User: The target is ribonuclease VapC from Alphaproteobacteria.

Target sequence: MIVLDTSTLVAVLRDEPEAGRLRAAMNEAPLTMISAVNDFEARLLLRGRFGPGMVTRLDQFLDGLGTLVVPFNRHQGHLALQAFERFGKGQGHPAQLNMADCCAYALARARGLPLLFKGDDFARTDIPAVPY

Starting nanobody sequence: EVQLVESGGGLVQAGGSLRLFCAASGFTVSDYIMAWLRQAPGKRREWVALITSKSVIKYADSVKDRFTISRDNAKNTVSLQMNSLKPEDTAIYFCARIDGGEFDLWGQGTQVTVSS

Predicted structure:
């Protein structure tokens, strides 16, 4: 089982160079999940940049994977705050995680699962990464 | 109050077939992700197959094309048809529910033994 960061969904739907490998990693996992916060973040980004048709494509993609959207709860809030204190923007750490990044981190920690992400920010943290 | 009860395990010769059943009470199986897992002696519990509330089905590579998971909403059951059984399929098989990305309910398990 794996947790998805918003960056991976954007990369797949925009058909970025990494899309094929990211899609393969998502399909290899028996179950994919995403924080409800990152699901919302992905929808805002895609709608704002590419219109509501891209949100429909995200729905179809997640439905095809059978991705679980996990509600954000108080325990995850505690983990997200701890992640922000260690790795957050303005905390003196090179990871520079934003609020939504901390929510993805929190879900992965709460479930003891690796995170699938694109880019360097999470790579500079202690979160186990899904290879792709 | 909520529970899962597995049945259908037993002894079978290699190449044979078995069908496992998982009866749920206290909740509706079609509202959740339901999974089969197995544990061989001295090994970690490993997932075998799952079915989501939207009927997306996944299999472990070791059982793909030999095992079939299905759901009967009228009987509130999940089944695992196991064909072409091998000695390495010998394990205790567990039915489990996934809620919120966690295994939150387990059955007692049913023993499957495949003799050569």
């Amino acid at each position: 089982m794996i947790v998805l960061d918003t960056s991976t969904l954007v990369a797949v739907l925009r058909d970025e160079p990494e899309a094929g490998r990211l899609r393969a990693a998502m399909n290899e996992a028996p179950l994919t999940m995403i924080s409800a916060v990152n699901d919302f973040e992905a929808r805002l980004l895609l709608r704002g940049r590419f219109g509501p048709g891209m949100v429909t494509r995200l729905d179809q993609f997640l439905d095809g994977l059978g991705t679980l959207v996990v509600p954000f709860n108080r325990h995850q809030g505690h983990l997200a705050l701890q992640a922000f204190e260690r790795f957050g923007k303005g905390q003196g750490h090179p990871a520079q995680l934003n609020m939504a990044d901390c929510c993805a981190y929190a879900l992965a920690r709460a479930r003891g699962l690796p995170l699938l992400f694109k880019g360097d920010d999470f790579a500079r943290t202690d979160i186990p990464a899904v290879p792709y | 109050e909520v529970q899962l009860v597995e049945s259908g395990g037993g002894l079978v010769q290699a190449g044979g077939s078995l069908r496992l059943f998982c009866a749920a009470s206290g909740f509706t199986v079609s509202d959740y992700i339901m999974a089969w897992l197995r544990q061989a002696p001295g090994k970690r519990r490993e997932w075998v197959a799952l079915i989501t509330s939207k009927s997306v089905i996944k299999y472990a590579d070791s059982v793909k094309d030999r095992f079939t998971i299905s759901r009967d909403n009228a009987k509130n059951t999940v089944s695992l048809q196991m064909n072409s059984l091998k000695p390495e399929d010998t394990a205790i098989y567990f039915c489990a529910r996934i809620d919120g990305g966690e295994f939150d309910l387990w059955g007692q398990g049913t023993q499957v033994t495949v003799s050569s």

Advisor: All structures and binding outcomes here are predictions, with no affinity measurements behind them.

User: Numbering sequentially along each chain, what do the binder mutations T52->P and K58->F in CDR2 do?

Advisor: Computed binding goes down, so the starting design remains the incumbent. Binder K58 originally hydrogen-bonds to the backbone of target A29 and rests against target P30, while binder T52 grazes target G66. The mutant cannot be placed reliably. Phenylalanine cannot make that hydrogen bond and proline may distort the loop, so either could be responsible.

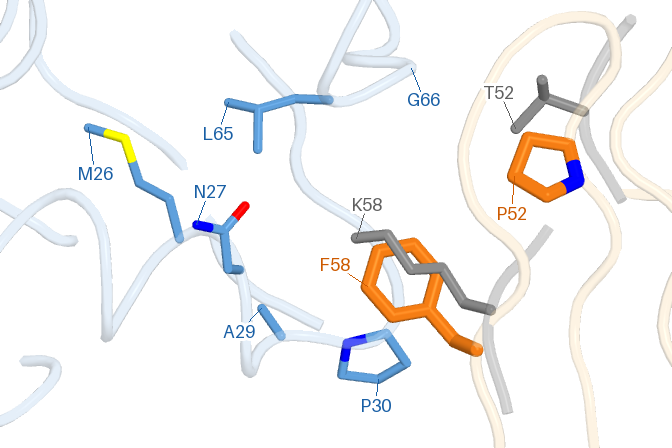
K58->F and T52->P near target A29, P30 and G66, with old side chains gray, new ones orange and target residues blue. Only one of the repeated predictions is pictured each time, with dashes for its possible hydrogen bonds; a bond that most other predictions lack is treated as absent in the text.

User: What about L50->F, also in CDR2?

Advisor: Computed binding stays about level, and the incumbent keeps leucine. Both side chains lie against target P30, so the larger ring seems to supply a similar nonpolar contact without adding anything useful.

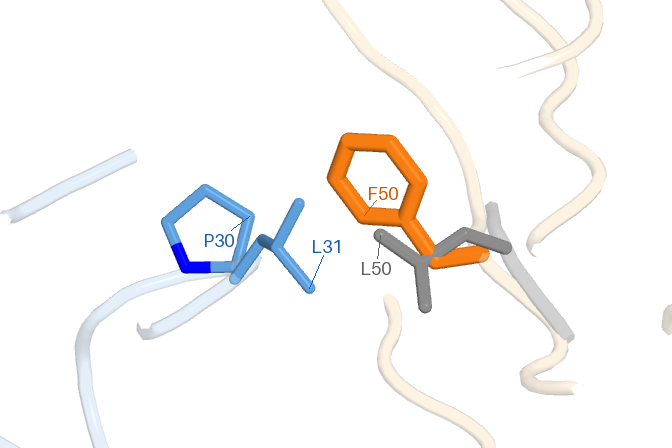
L50->F beside target P30 and L31.

User: How does G101->E in CDR3 fare?

Advisor: It is expected to hurt badly and is dropped. Binder G101 lightly brushes target M1, M33, L68 and R111, and with glutamate no dependable binding arrangement emerges. Despite the nearby arginine, this patch is mostly hydrophobic and may have little room for a side chain, especially a charged one.

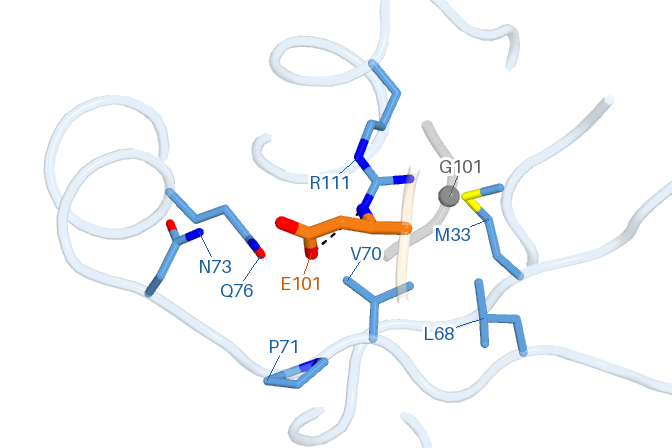
G101->E with target M33, L68, V70 and R111.

User: Suppose K58->R is paired with E102->V in CDR3?

Advisor: There is little change in computed binding, and neither mutation is kept. Binder R58 hydrogen-bonds to the backbone of target N27 and L65, replacing lysine's contacts with target A29 and P30. Binder V102 only skims target R111, where glutamate sits against it. The mutations may each be neutral, or they may offset one another.

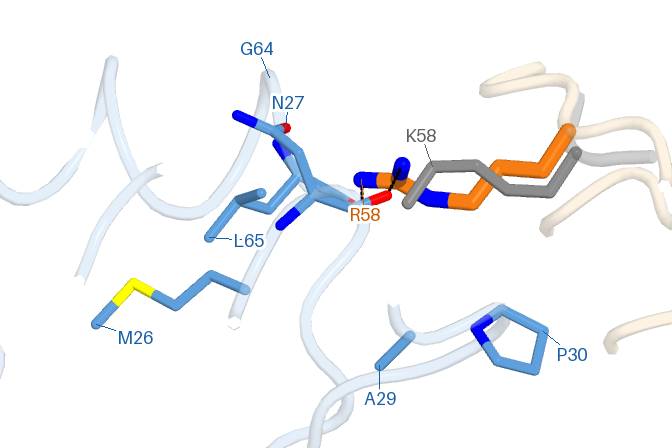
K58->R among target N27, A29, P30 and L65.

User: And T52->S on its own?

Advisor: It is expected neither to help nor to hurt, so the incumbent stands. Threonine's faint touch on target G66 gives way to no consistent contact with serine. That suggests threonine contributes little here.

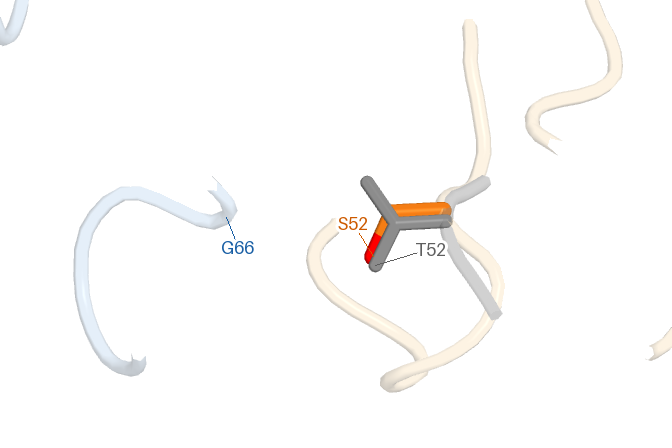
T52->S next to target G66.

User: What happens with G101->E and E102->M together?

Advisor: Computed binding goes down sharply, and both are discarded. In the incumbent, G101 sits at the edge of the target's hydrophobic patch and E102 leans on target R111, but the mutant has no trustworthy placement. G101->E does similar damage alone, so it probably explains the loss, and methionine offers no rescue.

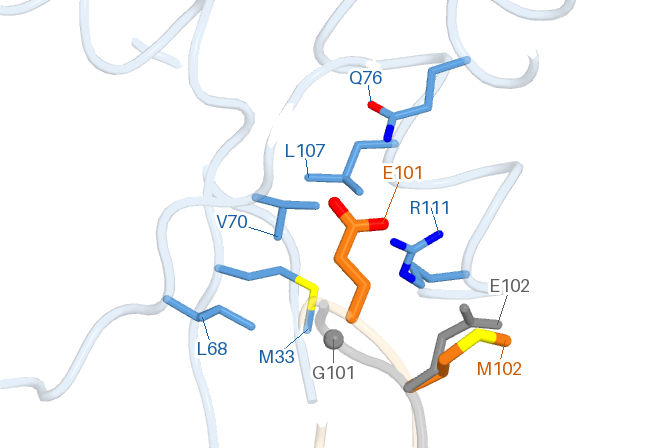
G101->E and E102->M, overlaid on the incumbent's pose, near target M33, L68 and R111.

User: Does G100->A in CDR3 make a difference?

Advisor: Computed binding is essentially unchanged, and glycine stays. Binder position 100 hydrogen-bonds to target R111 through its backbone, which alanine does too. A methyl group appears to fit without bringing any benefit.

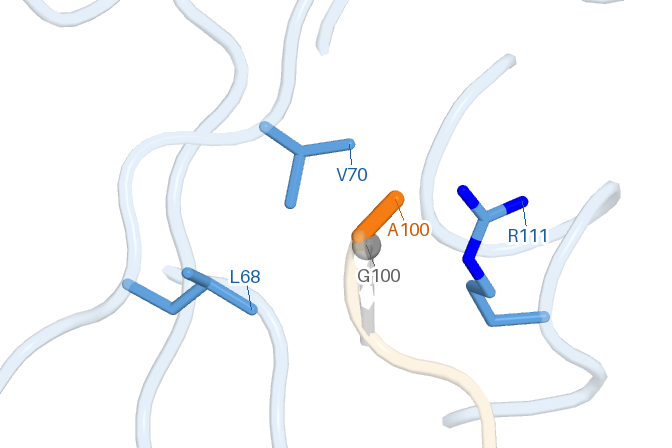
G100->A with target L68, V70 and R111.

User: What does I98->F in CDR3 do?

Advisor: This mutation is expected to hurt, so the incumbent retains isoleucine. Binder I98 makes a hydrophobic contact with target L31, whereas the mutant's position on the target is uncertain. Phenylalanine is also hydrophobic, which points to its size or flat shape as the likely difficulty.

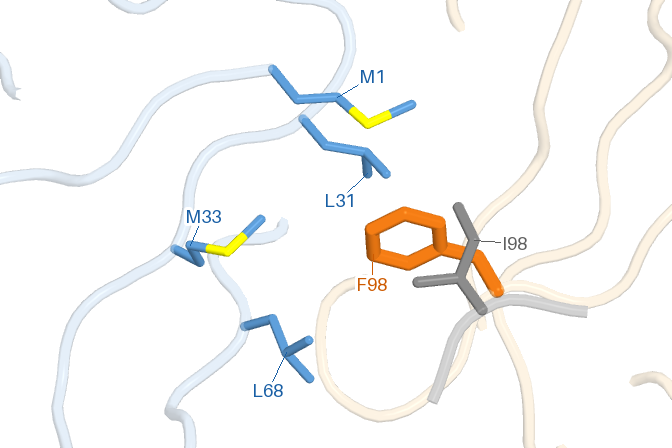
I98->F near target M1, L31, M33 and L68.

User: How about L50->A with G101->L?

Advisor: Computed binding goes far down, and the pair is set aside. The incumbent's L50 meets target P30 and its G101 just reaches the patch around target M33, but no convincing complex forms for the mutant. Alanine may be too short to reach the proline. Leucine should suit a greasy patch, yet it may crowd the site or disturb a turn that needs glycine. The two effects cannot be separated here.

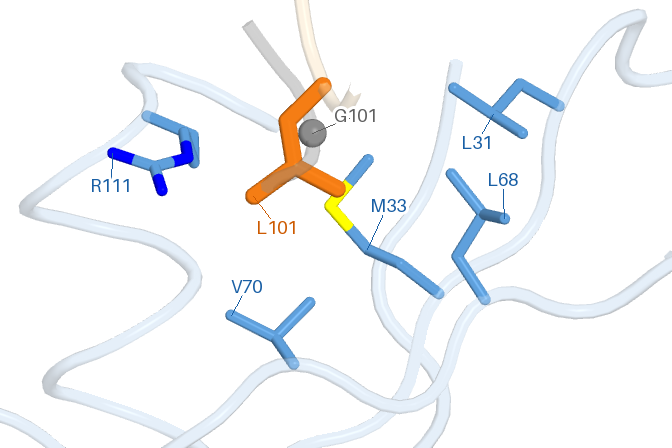
G101->L among target L31, M33, L68 and R111.

User: What comes of I33->W in CDR1 plus K54->R in CDR2?

Advisor: Together they are expected to hurt, leaving the incumbent in place. Beforehand, binder I33 contacts target L31, and binder K54 forms a salt bridge with target D63. Afterward, the placement is too uncertain to assign contacts. Arginine preserves the positive charge, making tryptophan's bulk the likelier cause, though that is only an inference.

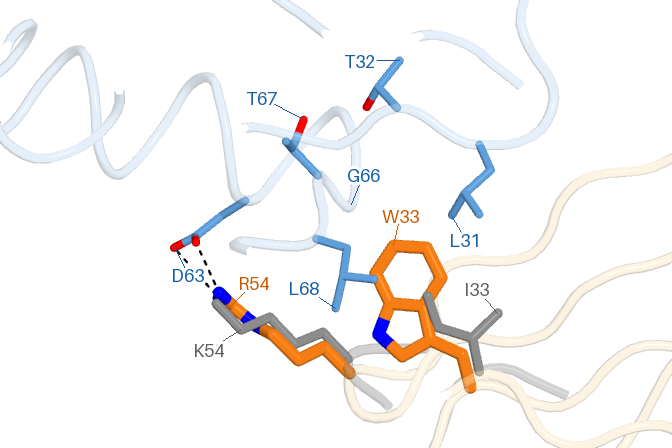
I33->W and K54->R with target L31, D63, G66 and L68.

User: And I98->V combined with G100->I?

Advisor: Computed binding goes down, so neither carries forward. The incumbent uses I98 against target L31 and the G100 backbone against target R111, while the mutant lacks a well-defined binding mode. Valine could shorten the hydrophobic reach, and a branched isoleucine could strain the loop where glycine sits.

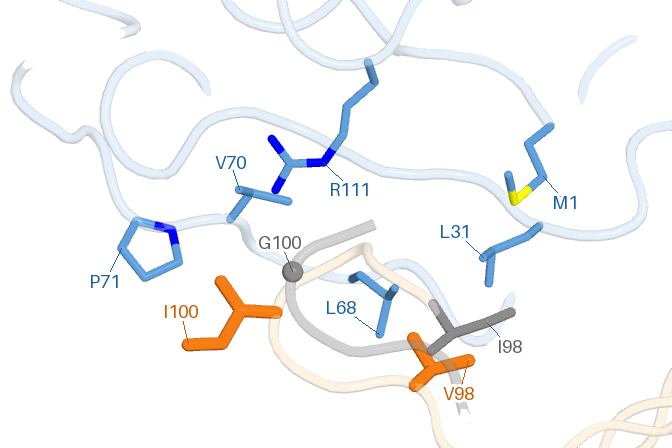
G100->I and I98->V near target L31, L68, V70 and R111.

User: What is the result of K54->H with G101->Q?

Advisor: The pair is expected to hurt a great deal and is not adopted. The salt bridge from binder K54 to target D63 and the light contacts of binder G101 give way to an unresolved interface. Histidine, usually uncharged, would replace lysine poorly in that bridge. Still, every mutant so far that replaces G101 fares very poorly, whether the newcomer is charged, nonpolar or polar, which suggests a need for glycine's size or flexibility.

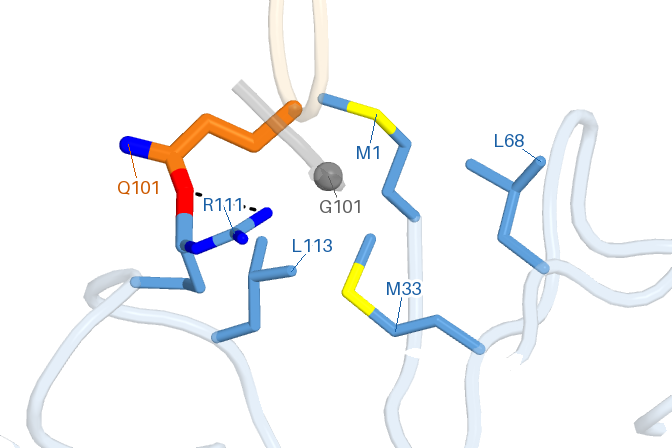
G101->Q with target M1, M33, L68 and R111.

User: How do I33->A and E102->P turn out?

Advisor: With these two, computed binding goes down and the incumbent holds. Binder I33 and E102 originally rest against target L31 and R111, respectively, and the mutant's contacts cannot be read with confidence. Alanine removes hydrophobic surface, while proline restricts the CDR3 backbone. Either might account for the result.

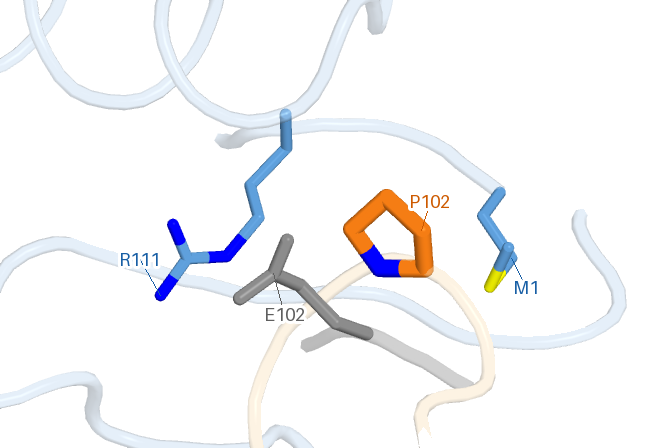
E102->P beside target M1 and R111.

User: What about T52->I with E102->Q?

Advisor: Computed binding goes up, and this mutant becomes the incumbent. Where threonine only grazes target G66, binder I52 settles against both L31 and G66 of the target. Binder Q102 keeps the contact with target R111 despite shedding the negative charge. Elsewhere, binder K54 loses its salt bridge to target D63, and binder K58 its contact with target P30. The added hydrophobic contact plausibly outweighs those losses, although this pair alone cannot assign the credit.

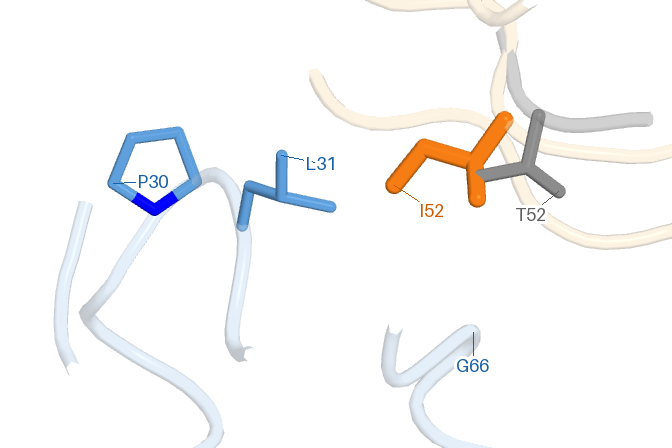
T52->I with target P30, L31 and G66.

User: On that background, what does I33->P do?

Advisor: It is expected to help, and it joins I52 and Q102 in the incumbent. The contact at binder position 33 shifts from target L31 to target L68. Proline's compact nonpolar ring may suit that leucine while binder I52 and I98 continue to cover target L31. It might also steady CDR1, though the contacts do not show that.

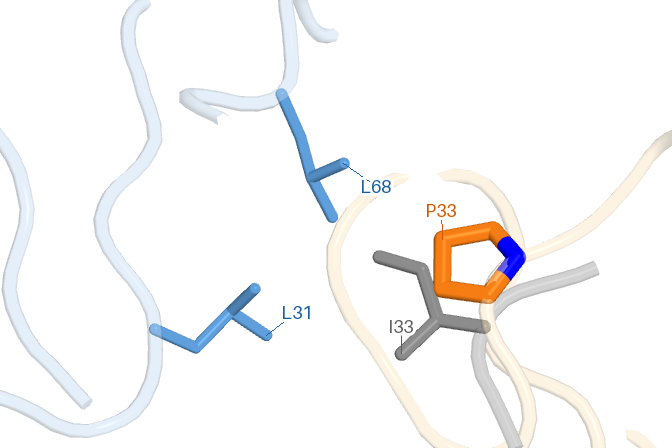
I33->P near target L31 and L68.

User: How does G100->W fare?

Advisor: Computed binding goes down steeply, so the incumbent keeps glycine. Binder W100 preserves the backbone hydrogen bond to target R111 and adds a contact with target P71. The contacts therefore do not explain the loss, though strain from accommodating such a large ring is one possibility.

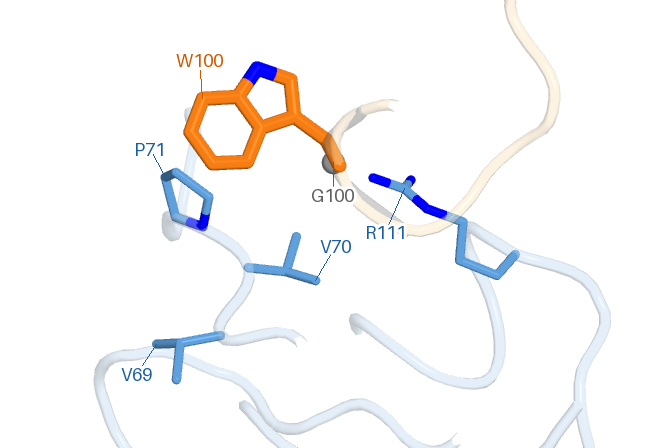
G100->W alongside target V69, V70, P71 and R111.

User: What if I52->T restores the original residue there?

Advisor: The reversal is expected to hurt, and isoleucine stays. Threonine only brushes target L31 and G66, where isoleucine fits closely, and binder L50 loses its contact with target P30. Binder K54 regains the salt bridge to target D63 and binder K58 gains a hydrogen bond to the backbone of target N27, but these apparently do not compensate. With binder P33 and Q102 held constant, this mutant isolates the predicted benefit of I52.

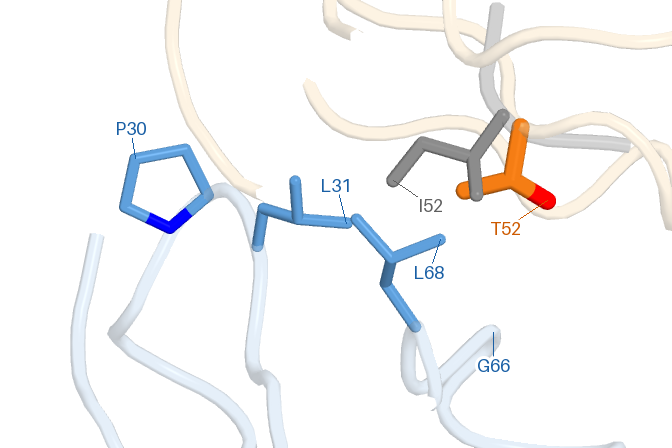
I52->T with target P30, L31, G66 and L68.

User: Which design is best overall, and what does this target want from a binder?

Advisor: The best carries I33->P, T52->I and E102->Q. Its computed binding is far above that of the starting nanobody, and its interface is predicted with moderate confidence.

Final sequence: EVQLVESGGGLVQAGGSLRLFCAASGFTVSDYPMAWLRQAPGKRREWVALIISKSVIKYADSVKDRFTISRDNAKNTVSLQMNSLKPEDTAIYFCARIDGGQFDLWGQGTQVTVSS

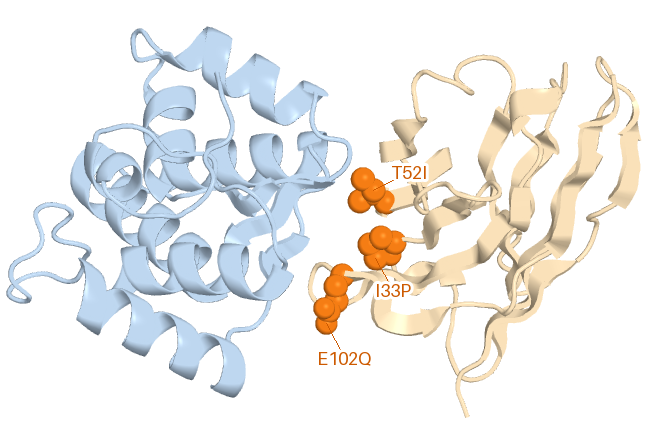
The whole final complex, with the target pale blue, the binder pale orange and the side chains from I33->P, T52->I and E102->Q as orange spheres.

The predictions favor closely fitted nonpolar contacts. Binder W47 in the framework and L50 cover target P30, binder I52 and I98 meet target L31, and binder I52 and V56 share target G66, with the valine also reaching target L65. Binder P33 lies against target L68, and binder F103 against target M1. The best-supported gains come from a branched hydrophobic residue at 52 and compact proline at 33. Binder positions 47, 56 and 103 are never varied, so their preferences remain open.

The polar contacts look more adaptable. Binder K58 hydrogen-bonds to the backbone of target A29, and arginine, another long donor, seems acceptable there. Binder Q102 contacts target R111 without a negative charge, though its own benefit is not established. The salt bridge to target D63 appears dispensable.

In CDR3, the predictions favor glycine at 101 and glycine or alanine at 100, whose backbone bonds to target R111. They argue against aromatic bulk at 98 or 100, against larger residues at 101, and against trading the hydrophobic contact at 52 for extra polar bonds.